# Fitting a nanobody to a cupin surface

How does a binder grip a surface where small hydrophobic patches lie among glycines, exposed backbone and polar side chains? Burying the patches can pay, but a polar group that loses its water needs a new partner. That is the problem posed by this cupin domain protein from Rhodobacterales.

Target: MNYAKIYSDPNGVSHFRDVEVSFSPSDFASKTNPVLKSVFLSSDAGFVSVPSGWDSGWHNSPGDGFAILLQGSVEIEVGDGQVRRFSSGEVWRSTDVAGRGHVSRVVSEEDALIYMTIITNPENKT

Starting nanobody: QVKLQQSGGGLVQPGGSLRLSCAASESIRRFINLGWYRQAPGNQRELVATIPSFEDTSYADSVKGRFTISRDNAKNTVYLQMNNLEPGDTAVYYCNLKIPLNILSSYDYWGQGTQVTVSS

Backbone model:
């Protein structure tokens, strides 16, 4: 499983990077046939419905978070000029909390339905 | 709620140095971004330097190699060390601390502003 990560470089320009999710075994319900997990602690999460044709304008992410696209299609433009289109079942992560940011556009005829999270800052764990 | 108290600044000659401080009333570890901005008369406020929690420190091209942003978590303070100051660095400098509110929004706390004047 992979997701696109939006991040800012040291010049404040955002880019995409593909990230492979790292899974580890869990003995939830079965020790001999474990489920695989990759766990992120969240301080907030929820569903968002974004109207067809919506355009965010250039903005920064409110925090480190995942977006899981459940319905519709979203195009994201980043600071280096790259544009990626996301469809149902695809995931991106935004970490560009400062700098140029990115633009999100709903390009489907249907509204985009997204499950979003804000991940707890890893430095706060230590 | 969160209060930011800025200090430092003033009048310096070209080539001089200043250190700006921004003391927060709460732990600065709670914020996803710590930054310094500046605004000269008739211009828009511009980003100078920033420390995001999960990205590298970033600087405006005009200050790279001359300015250094840093943090002291024990004192809840953000600093801007400004070296080799030029007349073009004359502006009001603001510290900014950003915190997430929810999945769609964040909040920015701003310091009161500190004047830096580099004599021409």

Every structure and effect described here is computed, not measured. Numbering is sequential along each chain, with no antibody scheme. Residues belong to the nanobody unless marked as the target's, and each trial is compared with the parent sequence, the best design so far.

## Trial 1: R30->F and D56->G

Q: With R30->F and D56->G, is binding predicted to drop?

A: Yes, it is predicted to drop, and no reliable pose emerges. R30 in CDR1 only grazes target N124, and D56 in CDR2 grazes target P10. Such light contacts don't explain the loss.

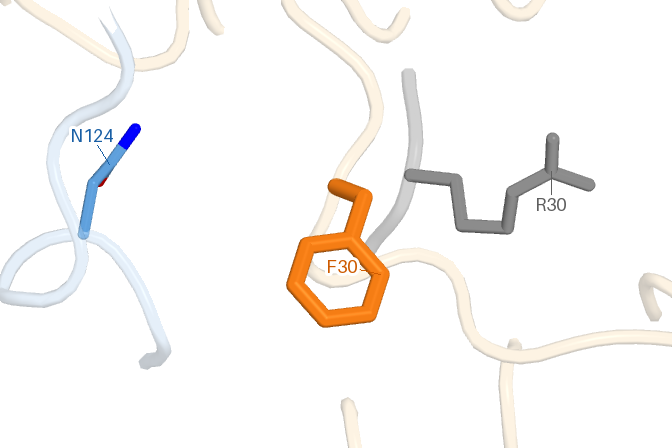
R30->F near target N124, with the old side chain gray, the new one orange and target residues blue. Throughout, dashed lines are the polar contacts of just the one model drawn; the discussion ignores those that don't recur across predictions.

## Trial 2: I32->A and I99->T

Q: How does the I32->A, I99->T variant compare with the parent sequence?

A: It falls far short in predicted affinity, with no dependable pose. I32 in CDR1 rests on target V97, which alanine may be too short to cover. I99 in CDR3 has no steady contact but could support its loop.

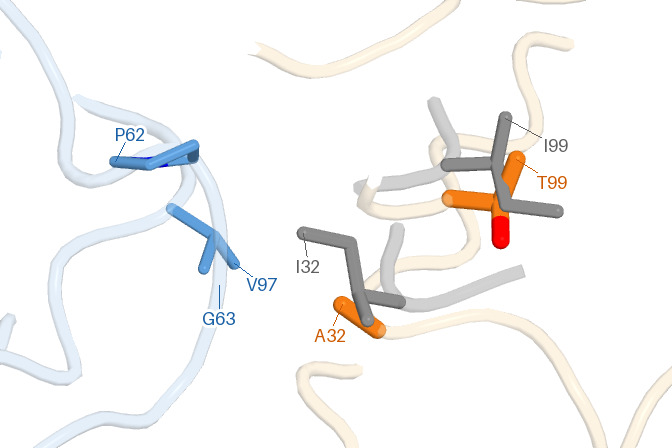
I32->A and I99->T with target P62, G63 and V97.

## Trial 3: P100->M and I103->N

Q: Would ordering P100->M with I103->N give me a better binder?

A: No, a much worse one is predicted, and its placement is uncertain. In CDR3, P100 meets target I118, while I103 lies across target D44, A45, G46, M116 and T117. A polar asparagine probably suits that largely nonpolar patch poorly.

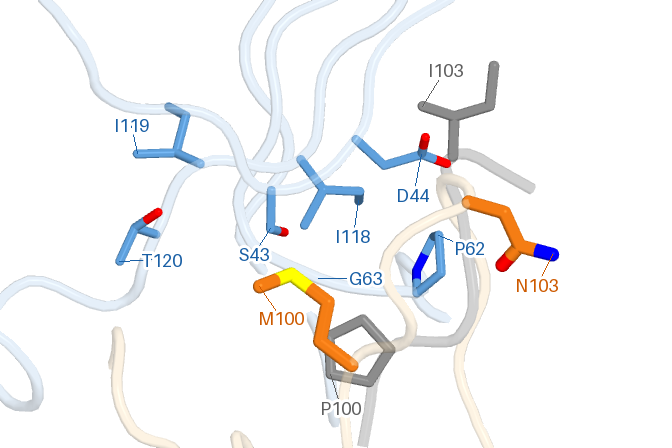
P100->M and I103->N laid onto the parent's pose, near target D44, P62 and I118.

## Trial 4: I32->V and S106->A

Q: Which way does binding move with I32->V and S106->A?

A: Upward, by prediction, so both mutations carry forward. V32 keeps target V97 and adds target G63. In CDR3, A106 sits against target P62 as serine did. Both side chains shrink, which may allow a closer fit.

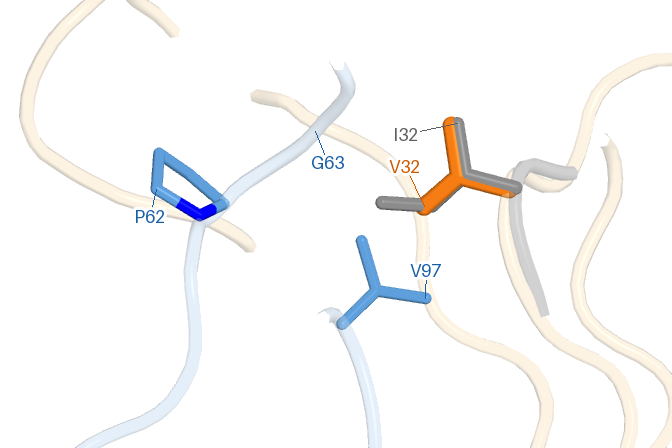
I32->V with target P62, G63 and V97.

## Trial 5: K98->L

Q: Suppose we introduce K98->L. Is binding predicted to drop?

A: No, it is predicted to rise, and L98 stays. This CDR3 position trades a hydrogen bond to the backbone of target V97 for packing against that valine, plausibly a better match than a charged side chain.

Elsewhere, V32 gains target P62, framework L47 gains target G12, and framework Y37 hydrogen-bonds to the backbone of target G99. In CDR2, E55 loses target Y7 and its hydrogen bond to target T95, and S58 loses its bond to the backbone of target P10.

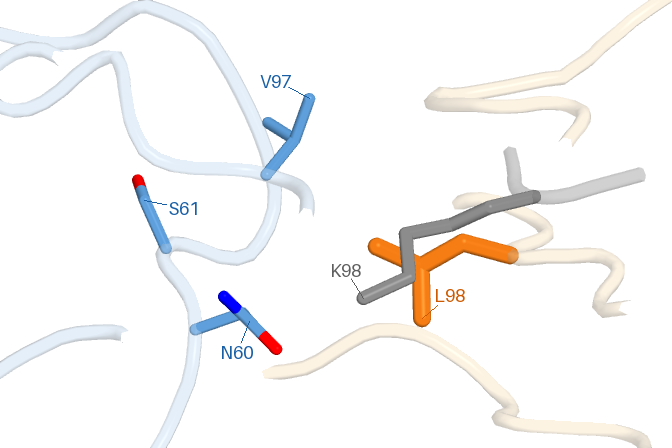
K98->L with target N60, S61 and V97.

## Trial 6: F54->H and A106->Y

Q: How does F54->H with A106->Y measure up?

A: Its predicted affinity is far lower, and the model finds no convincing pose. F54 in CDR2 covers target G63, D64, T95 and V97. Histidine is more polar, and tyrosine may crowd target P62, so either could be responsible.

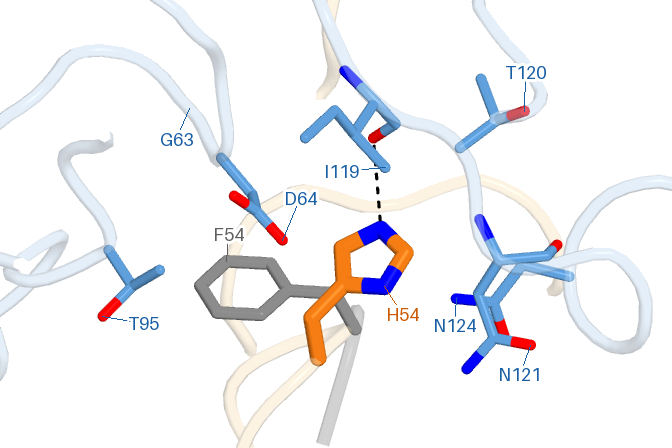
F54->H with target G63, D64, T95 and N121.

## Trial 7: P100->A and I103->M

Q: Would P100->A plus I103->M be a better binder to order?

A: Yes, it is predicted to be better, and both are kept. P100 has no steady contact in the parent sequence, whereas A100 meets target P62. M103 retains target D44, A45, G46, M116 and I118, but loses target V48 and the backbone hydrogen bond to target D44. P52 in CDR2 gains target V97. Removing proline may let CDR3 settle differently.

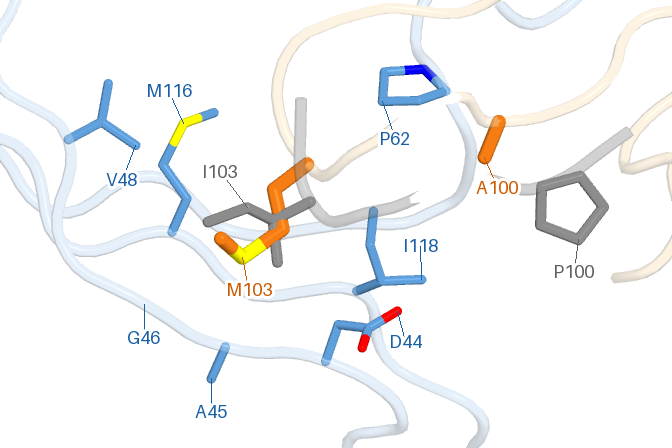
P100->A and I103->M with target D44, G46, P62, M116 and I118.

## Trial 8: M103->L and A106->S

Q: In which direction do M103->L and A106->S take binding?

A: Steeply downward, in the prediction. L103 keeps target G46, M116 and I118 but lets go of D44 and A45, while S106 still meets target P62. Leucine's forked tip may fit less well than methionine's flexible chain.

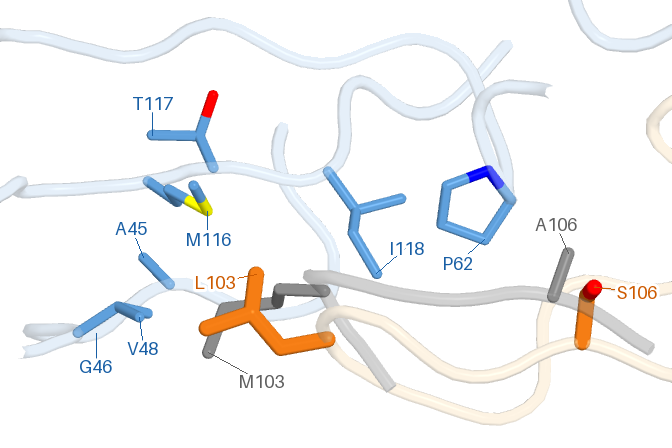
M103->L and A106->S with target A45, G46, P62, M116 and I118.

## Trial 9: L98->K and M103->L

Q: Given L98->K and M103->L, is binding expected to drop?

A: Yes, a large drop is predicted, and the pose shifts. K98 hardly reaches target V97, and Y37 loses its bond to target G99. L103 gains a backbone hydrogen bond to target D44 but trades target I118 for T117. Restoring lysine probably costs packing, though leucine may contribute too.

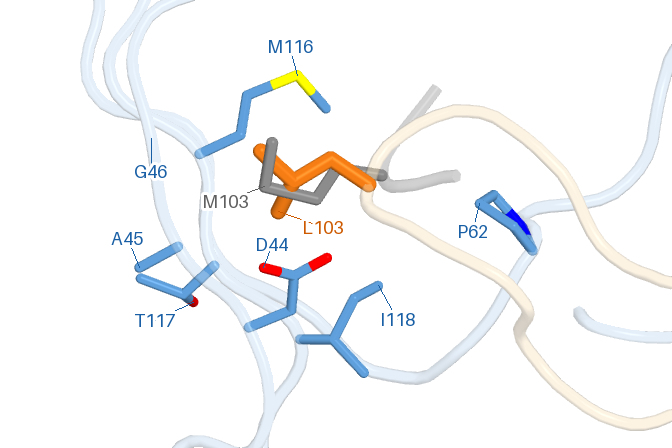
M103->L with target D44, M116, T117 and I118.

## Trial 10: N33->W and D56->L

Q: Where does N33->W with D56->L stand against the parent sequence?

A: Far behind in predicted affinity, without a trustworthy pose. N33 in CDR1 lies against target V97, where tryptophan may not fit. D56 has no steady contact to lose.

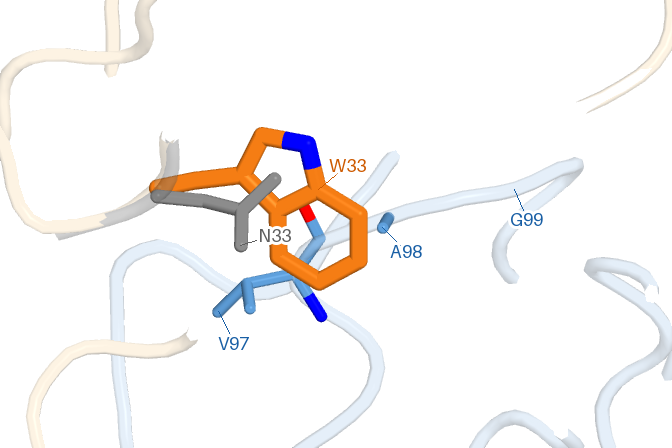
N33->W laid onto the parent's pose, with target V97, A98 and G99.

## Trial 11: V32->Y and S58->V

Q: Would ordering V32->Y with S58->V get me a better binder?

A: No, it is predicted to be much worse, with no clear placement. V32 nestles against target P62 and G63, probably leaving little room for a ring. S58 only brushes target P10.

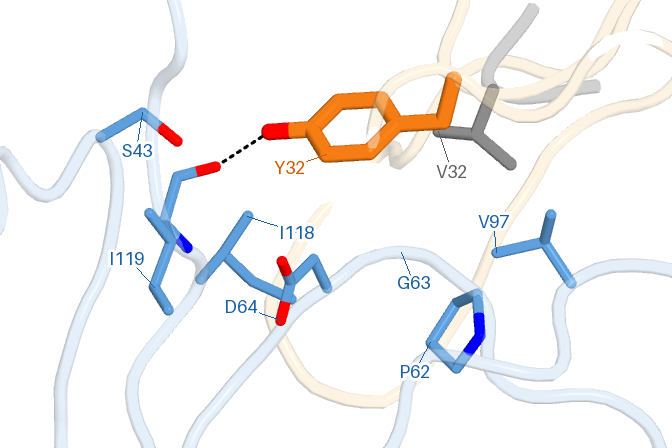
V32->Y with target P62, G63, D64 and V97.

## Trial 12: N102->T and M103->V

Q: Which way do N102->T and M103->V move binding?

A: Sharply downward, as modelled. In CDR3, T102 picks up target D44. V103 hydrogen-bonds to that residue through its backbone but stops packing against it and target G46. V32 loses target P62, and P52 loses target V97. Valine may be too short to span the patch.

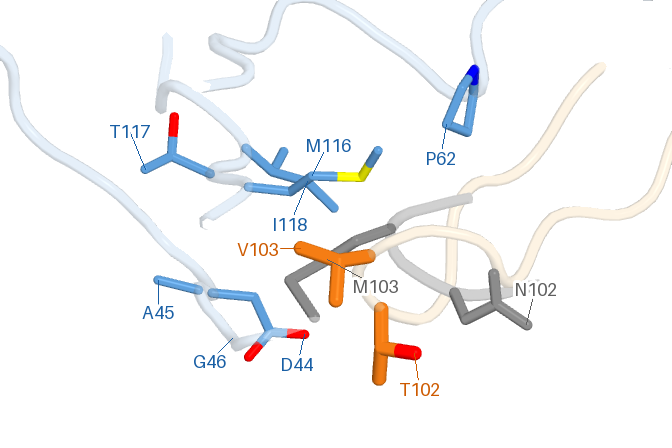
N102->T and M103->V with target D44, G46, M116 and I118.

## Trial 13: A106->G and D108->H

Q: If we make A106->G and D108->H, is binding predicted to drop?

A: No, it is predicted to rise, and both join the parent sequence. D108 in CDR3 has no steady partner, but H108 packs against target N60 and hydrogen-bonds to it. G106 only skims target P62. The new contact is a plausible cause, although the pair is not separated.

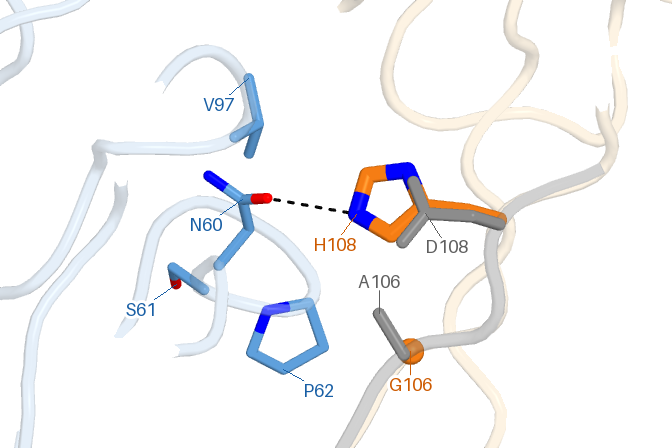
A106->G and D108->H with target N60, S61 and P62.

## Trial 14: N33->I and S105->I

Q: How does the N33->I, S105->I variant compare?

A: It trails the parent sequence badly in predicted affinity. I33 keeps target V97 and adds A98, while P52 loses target V97. Position 105 in CDR3 grazes target P62 either way. These contacts don't explain so large a loss.

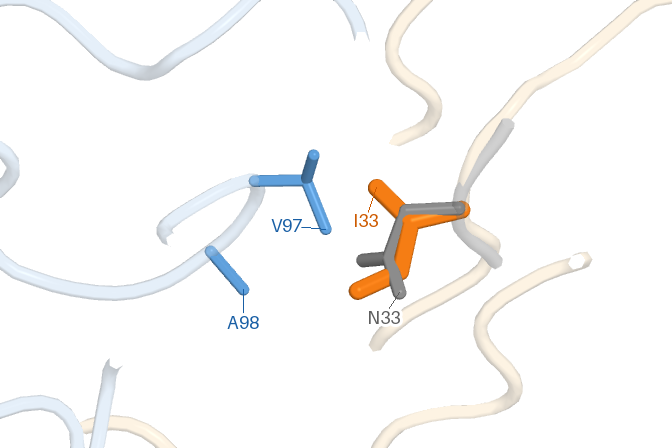
N33->I with target V97 and A98.

## Trial 15: M103->I and G106->A

Q: Is M103->I with G106->A a better binder to order?

A: No, it is predicted to be about equivalent, so the parent sequence stays. I103 covers methionine's patch except for target M116, and A106 regains packing against target P62. Both may be tolerated, or their effects may cancel.

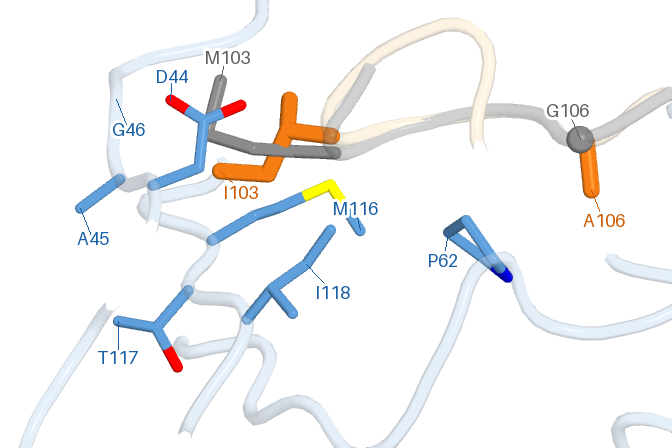
M103->I and G106->A with target D44, G46, P62, M116 and I118.

## Trial 16: S58->T and N102->D

Q: Where does binding go with S58->T and N102->D?

A: Nowhere; the prediction stays about flat, and neither is kept. T58 sits more firmly on target P10, D102 only brushes target D44, P62 and I118, and P52 loses target V97. Both mutated sites appear peripheral.

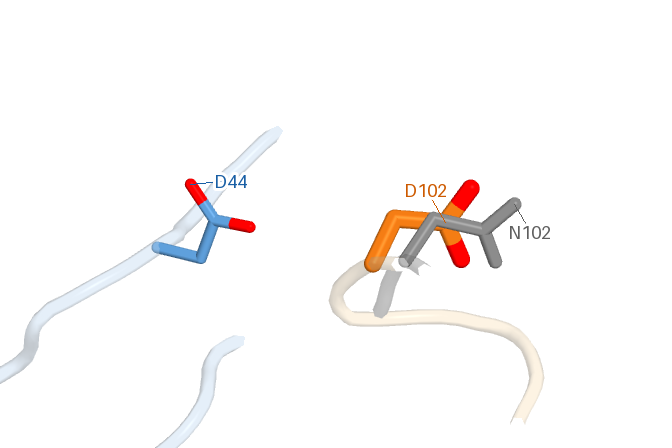
N102->D with target D44.

## What this target wants

The best design comes from trial 13 and carries I32->V, K98->L, P100->A, I103->M, S106->G and D108->H. It has a confidently modelled interface and is predicted to bind far better than the start.

Final nanobody: QVKLQQSGGGLVQPGGSLRLSCAASESIRRFVNLGWYRQAPGNQRELVATIPSFEDTSYADSVKGRFTISRDNAKNTVYLQMNNLEPGDTAVYYCNLLIALNMLSGYHYWGQGTQVTVSS

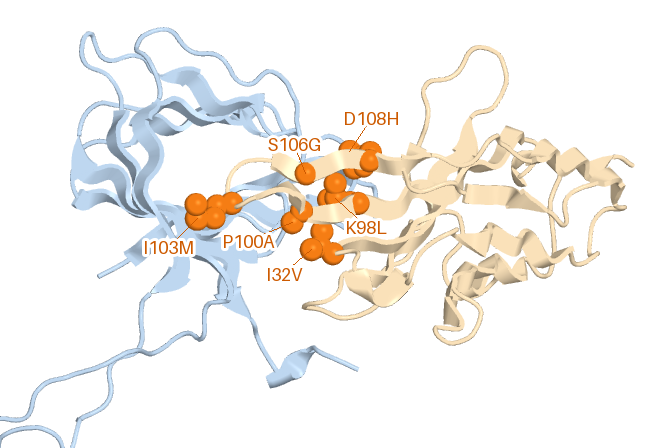
The final complex, target pale blue and nanobody pale orange, with side chains that differ from the start as orange spheres.

The predictions favor nonpolar cover around target V97, supplied by L98, P52 and F54 alongside N33. Only leucine at 98 earns individual credit, since the other gains come in pairs. Near target P62 and G63, they favor compact side chains: valine at 32, alanine at 100, and glycine or alanine at 106.

On the strand patch around target G46, M116 and I118, they favor methionine or isoleucine at 103, with L104 covering target V48 and M116. Hydrogen bonds complete the interface, from H108 to target N60, Y37 to the backbone of target G99, and framework D61 to target N11.

The predictions disfavor variants with bulky rings at 32, 33 or 106, alanine at 32, isoleucine at 33, histidine at 54, or asparagine, leucine or valine at 103. Each of those comes with a second mutation, so treat them as cautions.